Researcher: A phenylalanine sits on a strand of our target, an ACT domain-containing protein from Negativicutes, amid hydrophobic and charged neighbours.

The target is: MNTIQQISTFVENRPGAFREILQVIQANNINIKALSIADTADFGILRFIVANPDQLGEILREAGFIVKRTPVLAITIGDKPGNLLTYVNKLSEAGINIEYVYAFTTAIENVAKVVMKVDDIERAVTTLSNDKEIKECLQAKENVDFYW

The starting minibinder, 93 residues long, is: SSLPDYLTDDELYIILRFVRKGAKEGDREKLAKELVEFLEKSLKEKGIKPKIWSEKDDDGDYFIFIDIDNGESFVLKVFLDEKGKIAVKEVKN

Structure prediction before any mutation:
Amino acid sequence: MNTIQQISTFVENRPGAFREILQVIQANNINIKALSIADTADFGILRFIVANPDQLGEILREAGFIVKRTPVLAITIGDKPGNLLTYVNKLSEAGINIEYVYAFTTAIENVAKVVMKVDDIERAVTTLSNDKEIKECLQAKENVDFYW
Amino acid sequence: SSLPDYLTDDELYIILRFVRKGAKEGDREKLAKELVEFLEKSLKEKGIKPKIWSEKDDDGDYFIFIDIDNGESFVLKVFLDEKGKIAVKEVKN
């Protein structure tokens, strides 16, 4: 279970705004590992997971976009029912709020990568890293390469 | 680091609404004052002790200077873009 840096940027909720950001990313040969879009009435929040978040952040800032780095949990879960719920239950029992979650499939069958934004990242890492049930889940997945 | 790293998504959303309102009203001075007040309040609520002020340059642009108690400093520029519309960006110190 890892903490990683998410890159967030805000765009006007209008045609072509997302394309403009993707064009900048493409021009700099950056691979997007995961993407989430959250819409509001006036703006969209684009959330990116990339191999080098500082590089992406600098490129987007130089292009004139508002860029925020946000620490998030990065977890790998298997195909067993209730695997994600185990993580959610442990965080809930510790009183840690999950603000949002997004996931994507990998090329590795029966493995999903999940990103979680929580209100207390340091306490979340401590809680999950010390949990016996979580440790057993992680041991079962230690041989799976995590390509970020 | 950059200034948005110290702000929540909701606070950044509010800042963007100020910028949109400022662009409609065409008043860079008013926008700069609103941003200074909002940033000071937002950072203080997080337990950060900011020193924030603004200065106008000869072109009518406003620079907002933010010093925080960990020694980091940030500068925002309130300016007119190539279409003459009020815009805001973070500039290097």
């Amino acid at each position: 279970m890892n903490t990683i840096q998410q890159i967030s940027t805000f765009v006007e909720n209008r045609p072509g705004a997302f394309r403009e950001i993707l064009q900048v990313i493409q021009a700099n040969n950056i691979n997007i590992k995961a993407l989430s879009i959250a819409d509001t009435a006036d703006f969209g929040i684009l959330r990116f997971i990339v191999a080098n978040p500082d590089q992406l952040g600098e490129i987007l800032r130089e292009a004139g976009f508002i860029v925020k780095r946000t620490p998030v949990l990065a977890i790998t879960i298997g195909d067993k029912p209730g695997n994600l719920l185990t993580y959610v239950n442990k965080l809930s029992e510790a009183g840690i709020n999950i603000e949002y979650v997004y996931a994507f499939t990998t090329a590795i069958e029966n493995v999903a990568k999940v990103v979680m934004k929580v209100d207390d990242i340091e306490r979340a890492v401590t809680t999950l890293s010390n949990d016996k049930e979580i440790k057993e889940c992680l041991q079962a997945k230690e041989n799976v390469d995590f390509y970020w | 680091s950059s200034l948005p790293d110290y702000l929540t998504d909701d606070e950044l959303y509010i800042i963007l609404r100020f910028v949109r309102k400022g662009a409609k009203e065409g008043d860079r001075e008013k926008l700069a004052k609103e941003l200074v007040e909002f940033l000071e309040k937002s950072l203080k609520e997080k337990g950060i002790k900011p020193k924030i002020w603004s200065e106008k340059d000869d072109d009518g642009d406003y620079f907002i200077f933010i010093d925080i108690d960990n020694g980091e400093s940030f500068v925002l520029k309130v300016f007119l873009d190539e279409k003459g519309k009020i815009a805001v960006k973070e500039v290097k110190n």

Modeller: Every structure and outcome here is a computational prediction, and none comes from an assay. Each round is compared with the best so far, the working design. Mutations are always in the binder, and the residues they touch are the target's.

Researcher: L16, on the first helix, rests against target F10, F43 and I66. Does L16Y improve recognition of the target?

Modeller: No, predicted recognition worsens. Tyrosine keeps F43 and hydrogen-bonds to E12, but leaves F10 and I66. The polar contact probably cannot repay the lost hydrophobic packing.

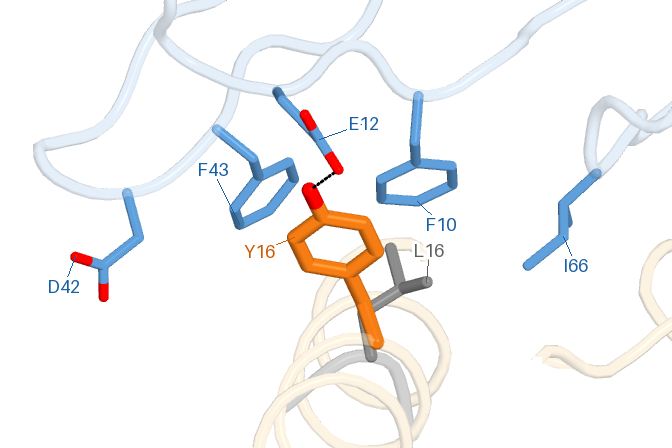
L16Y near target F10, E12, F43 and I66, with the old side chain gray, the new one orange and target residues blue. These views use one predicted model apiece and draw its polar contacts as dashes; the discussion ignores those that don't recur across predictions.

Researcher: On that helix, R20 touches F43 and grips D42 by a salt bridge and a hydrogen bond to its backbone. Does R20W improve affinity?

Modeller: No, predicted affinity drops. Tryptophan lies against E12 and F43 but gives up D42, suggesting that this acidic loop residue prefers a positive partner.

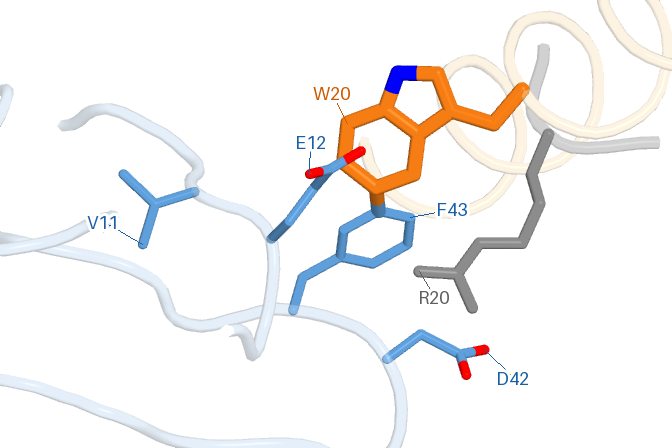
R20W near target E12, D42 and F43.

Researcher: L12, also on that helix, contacts F10 and K68, while A87, on the fourth strand, has no steady contact. Would L12I/A87K outcompete the working design?

Modeller: Yes, it is predicted to, and both mutations carry forward. I12 touches just F10, while binder Y13 gains F10 and I45 but loses its hydrogen bond to D42. Binder S2 now bonds to V67's backbone. Repacking around F10 may help, though neither mutation is tested alone.

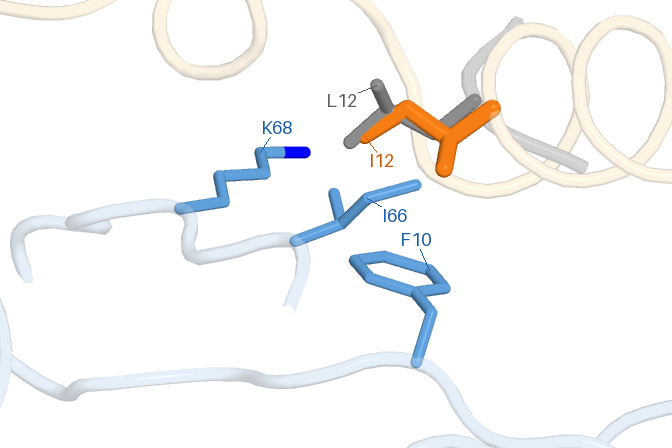
L12I near target F10, I66 and K68.

Researcher: P4, in the N-terminal loop, lies along I66, V67 and K68. Binder E37 and I64, on the second helix and second strand, lack steady contacts. Does P4A/E37S/I64V hold the target as well as before?

Modeller: No, it is expected to hold less well. A4 reaches only K68, and binder S1 loses its hydrogen bond to R69. Reduced loop packing could be responsible, but the other mutations may contribute.

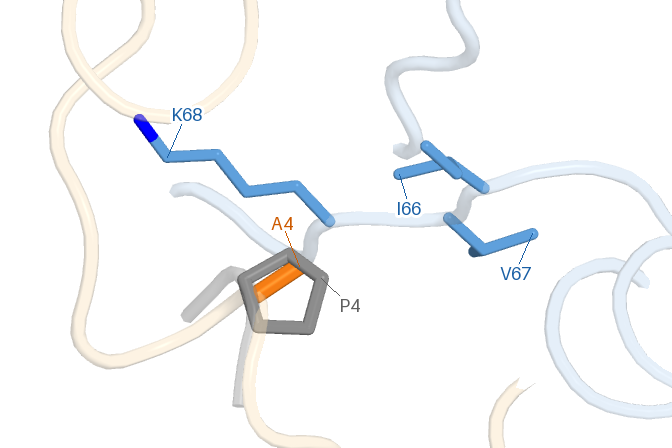
P4A near target I66, V67 and K68.

Researcher: In the same loop, D5 salt-bridges R69 and hydrogen-bonds to its backbone. Does D5S improve recognition?

Modeller: No, computed recognition is far worse. Serine only grazes R69, and binder S1 and S2 lose their hydrogen bonds too. The charge pair seems to anchor this loop.

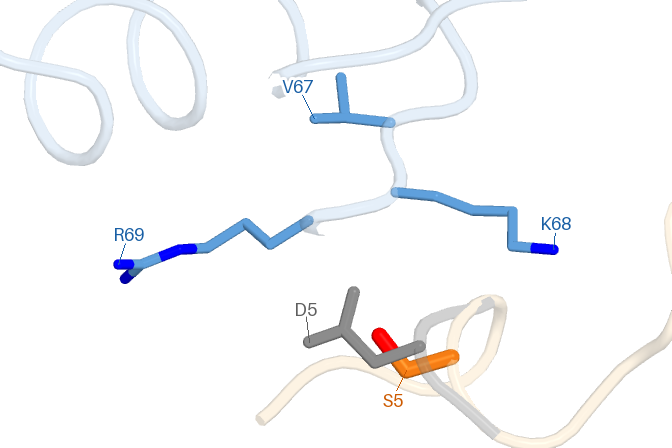
D5S near target V67, K68 and R69.

Researcher: Nearby, S2 touches R61 and bonds to V67's backbone. Does S2M raise affinity?

Modeller: No, modelled affinity falls. Methionine spreads over R61, V67 and R69, but the hydrogen bond disappears. Broader contact from a flexible side chain is apparently a poor exchange.

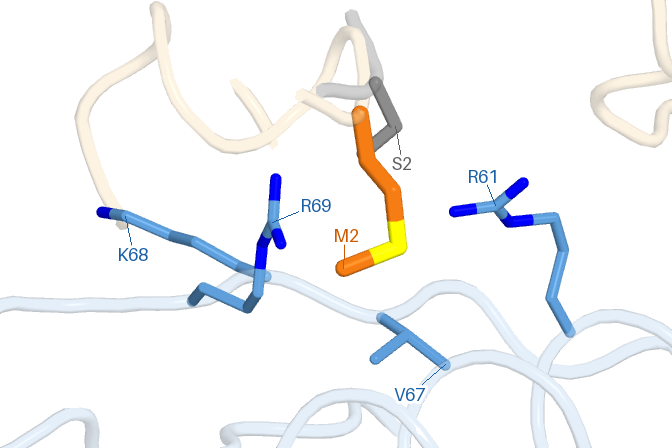
S2M near target R61, V67 and R69.

Researcher: Loop residue L7 makes a backbone hydrogen bond to K68, and R20 still engages D42 and F43. Would L7M/R20I outcompete the working design?

Modeller: No, it is predicted to lose by a wide margin. M7 keeps the backbone bond, whereas I20 touches D42 and F43 without either polar link. That points to position 20, without isolating it.

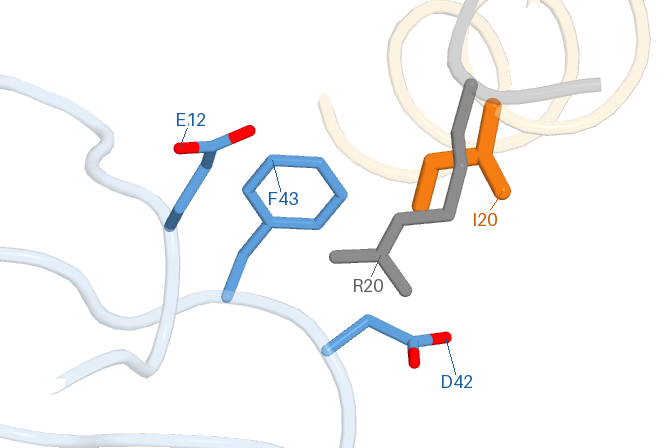
R20I near target E12, D42 and F43.

Researcher: D5W replaces the loop aspartate paired with R69. Does this variant hold on as well?

Modeller: No, its predicted hold is far weaker. Tryptophan leans on R69 without a salt bridge, and the hydrogen bonds from binder S1 and S2 vanish again. Bulk seems no substitute for charge.

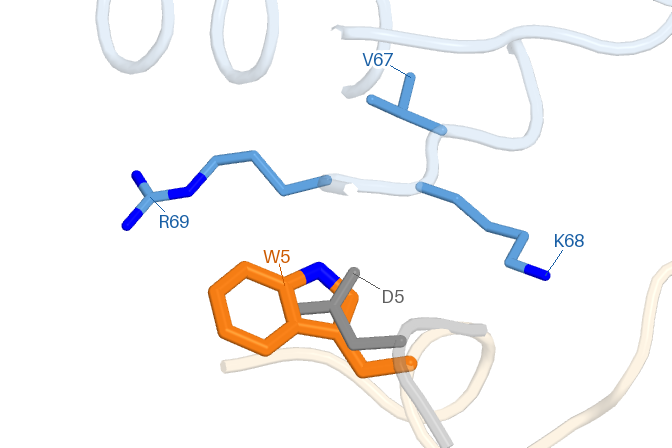
D5W near target V67, K68 and R69.

Researcher: On the first helix, D9 touches F10 and I45 and salt-bridges R47 and K68. D5 pairs with R69, and R20 with D42. Does D5E/D9E/R20K improve recognition?

Modeller: No, predicted recognition is about the same, so the working design stays. E5 pairs with R69, E9 with R47 and K20 with D42, although the K68 salt bridge and several hydrogen bonds go. Preserving the charges may be what makes the combination tolerable.

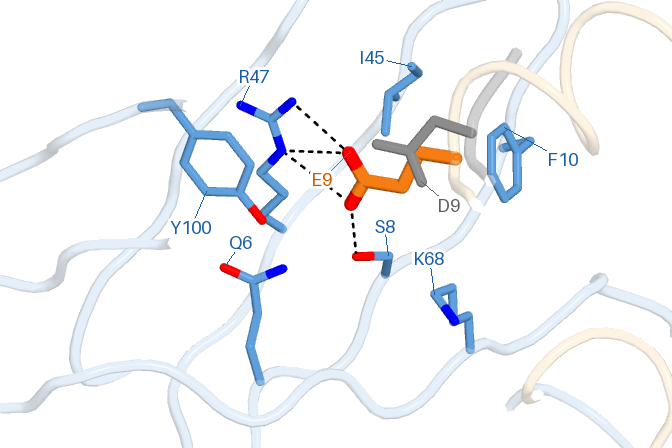
D9E near target S8, F10, I45, R47 and K68.

Researcher: L16S/R20I changes the helix residue facing F10, F43 and I66, along with the one gripping D42. Does affinity improve?

Modeller: No, predicted affinity drops sharply. The binder cannot be placed reliably, so there are no new contacts to interpret. Removing hydrophobic packing and a charge pair together presumably costs too much.

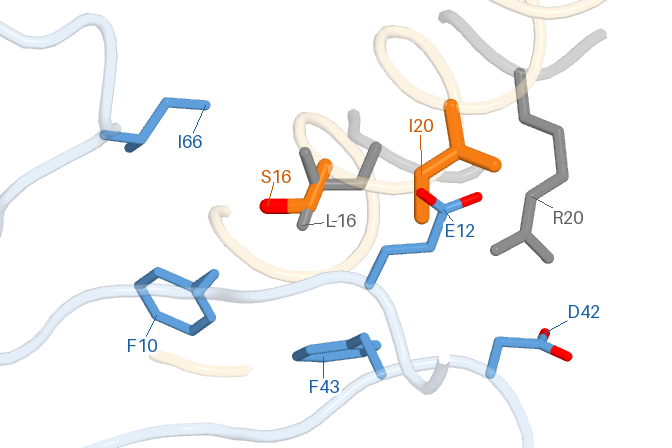
L16S/R20I near target F10, D42, F43 and I66.

Researcher: Y13, on the first helix, nestles among F10, T40, F43 and I45. Would Y13L outcompete the working design?

Modeller: Yes, the prediction is that it would, and Y13L is kept. Leucine touches only F10 and F43, and binder S1 and S2 lose their hydrogen bonds, so the contacts do not explain the gain. Perhaps this largely hydrophobic patch prefers a side chain without a hydroxyl.

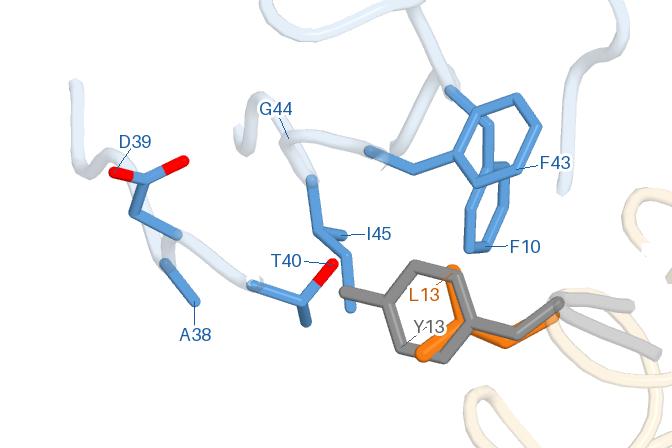
Y13L near target F10, T40, F43 and I45.

Researcher: Its helix neighbour I12 currently meets F10 and K68. Does I12F hold the target as well as before?

Modeller: No, its modelled hold is much weaker. F12 reaches F10 and I66, while binder P4 and L16 lose I66 and binder D9 loses F10. The ring probably crowds its neighbours off their partners.

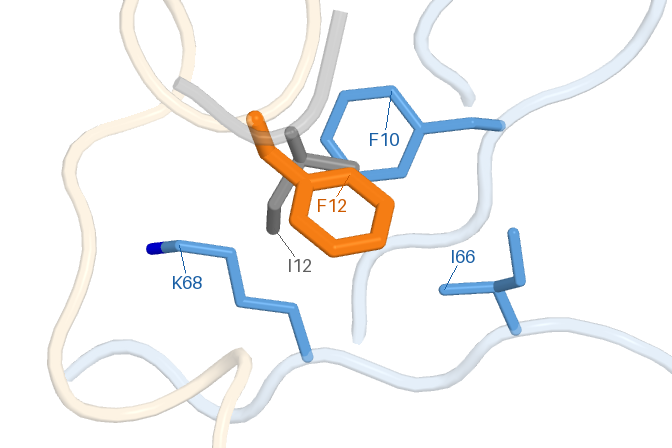
I12F near target F10, I66 and K68.

Researcher: Back in the loop, P4 now rests on I66 and K68. Does P4I improve recognition?

Modeller: No, computed recognition worsens. Isoleucine keeps only K68, and binder D5 loses both links to R69. The branched side chain may shift the loop away from I66 and R69.

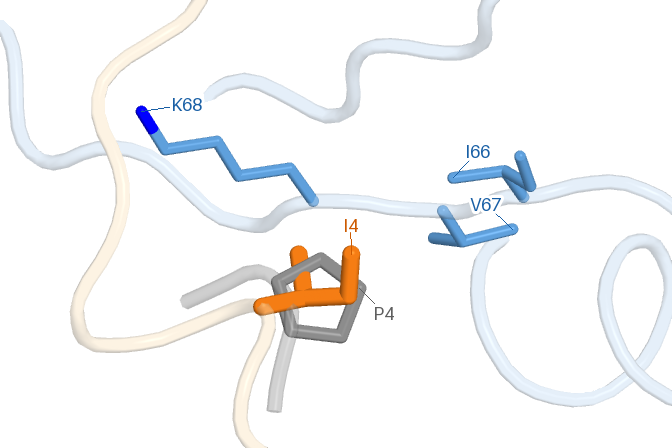
P4I near target I66, V67 and K68.

Researcher: P4 touches I66 and K68, L13 touches F10 and F43, and V91, on the fourth strand, has no steady partner. Does P4F/L13F/V91L improve affinity?

Modeller: Yes, predicted affinity improves, and all three carry forward. F4 retains I66, F13 covers F10, T40, F43 and I45, and L91 just brushes R61. Binder S2 regains its bond to V67, and binder E90 meets R61. F13 plausibly restores tyrosine's reach without its hydroxyl, but no single mutation can be credited.

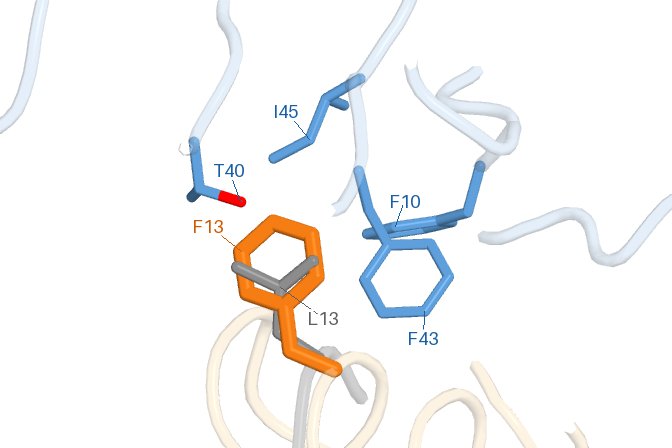
L13F near target F10, T40, F43 and I45.

Researcher: Helix residue L16 still sits against F10, F43 and I66. Does L16M hold on as well?

Modeller: Yes, about as well in the prediction, so the working design keeps leucine. Methionine trades I66 for V11 while retaining both target phenylalanines, which may be what this position chiefly needs.

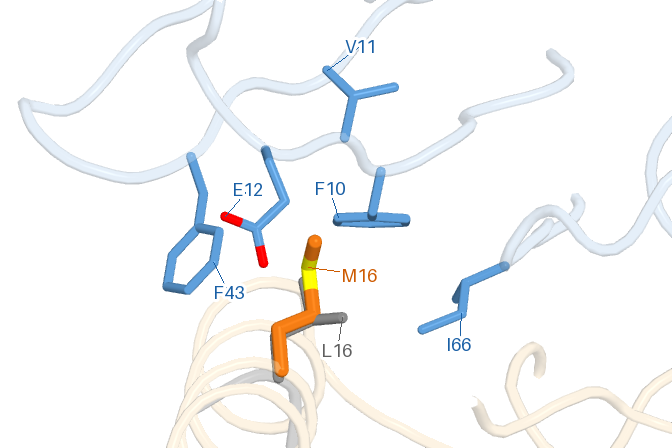
L16M near target F10, V11, F43 and I66.

Researcher: Which design is best overall?

Modeller: The one carrying P4F/L12I/Y13F/A87K/V91L. It is predicted to bind far better than the start, and its interface is modelled with confidence.

Its sequence is: SSLFDYLTDDEIFIILRFVRKGAKEGDREKLAKELVEFLEKSLKEKGIKPKIWSEKDDDGDYFIFIDIDNGESFVLKVFLDEKGKIKVKELKN

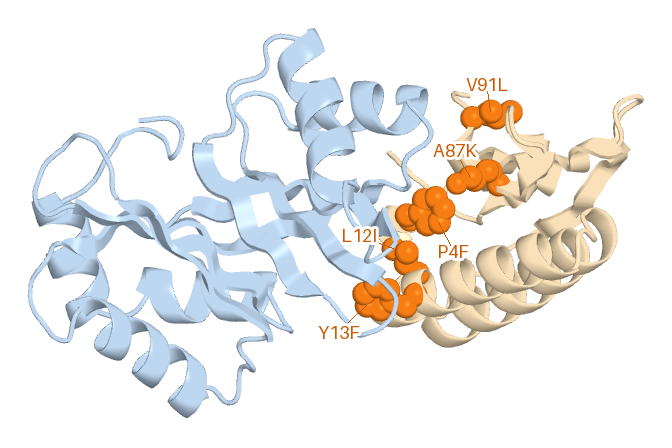
The final complex, with the target pale blue, the binder pale orange and side chains that differ from the start as orange spheres.

Researcher: What does this target want from a binder?

Modeller: The predictions favor a hydrophobic helix face over target F10 and F43. On the binder, that means isoleucine at 12, phenylalanine or leucine at 13, and leucine or methionine at 16.

Around that face they favor complementary charges: acids at binder 5 and 9 for target R69 and R47, and a base at binder 20 for target D42. In the binder's loop, they favor serine at 2 for bonding to target V67, and proline or phenylalanine at 4 for reaching target I66.

They argue against removing the charge at binder 5 or 20, or placing phenylalanine at 12, tyrosine at 16, isoleucine at 4 or methionine at 2.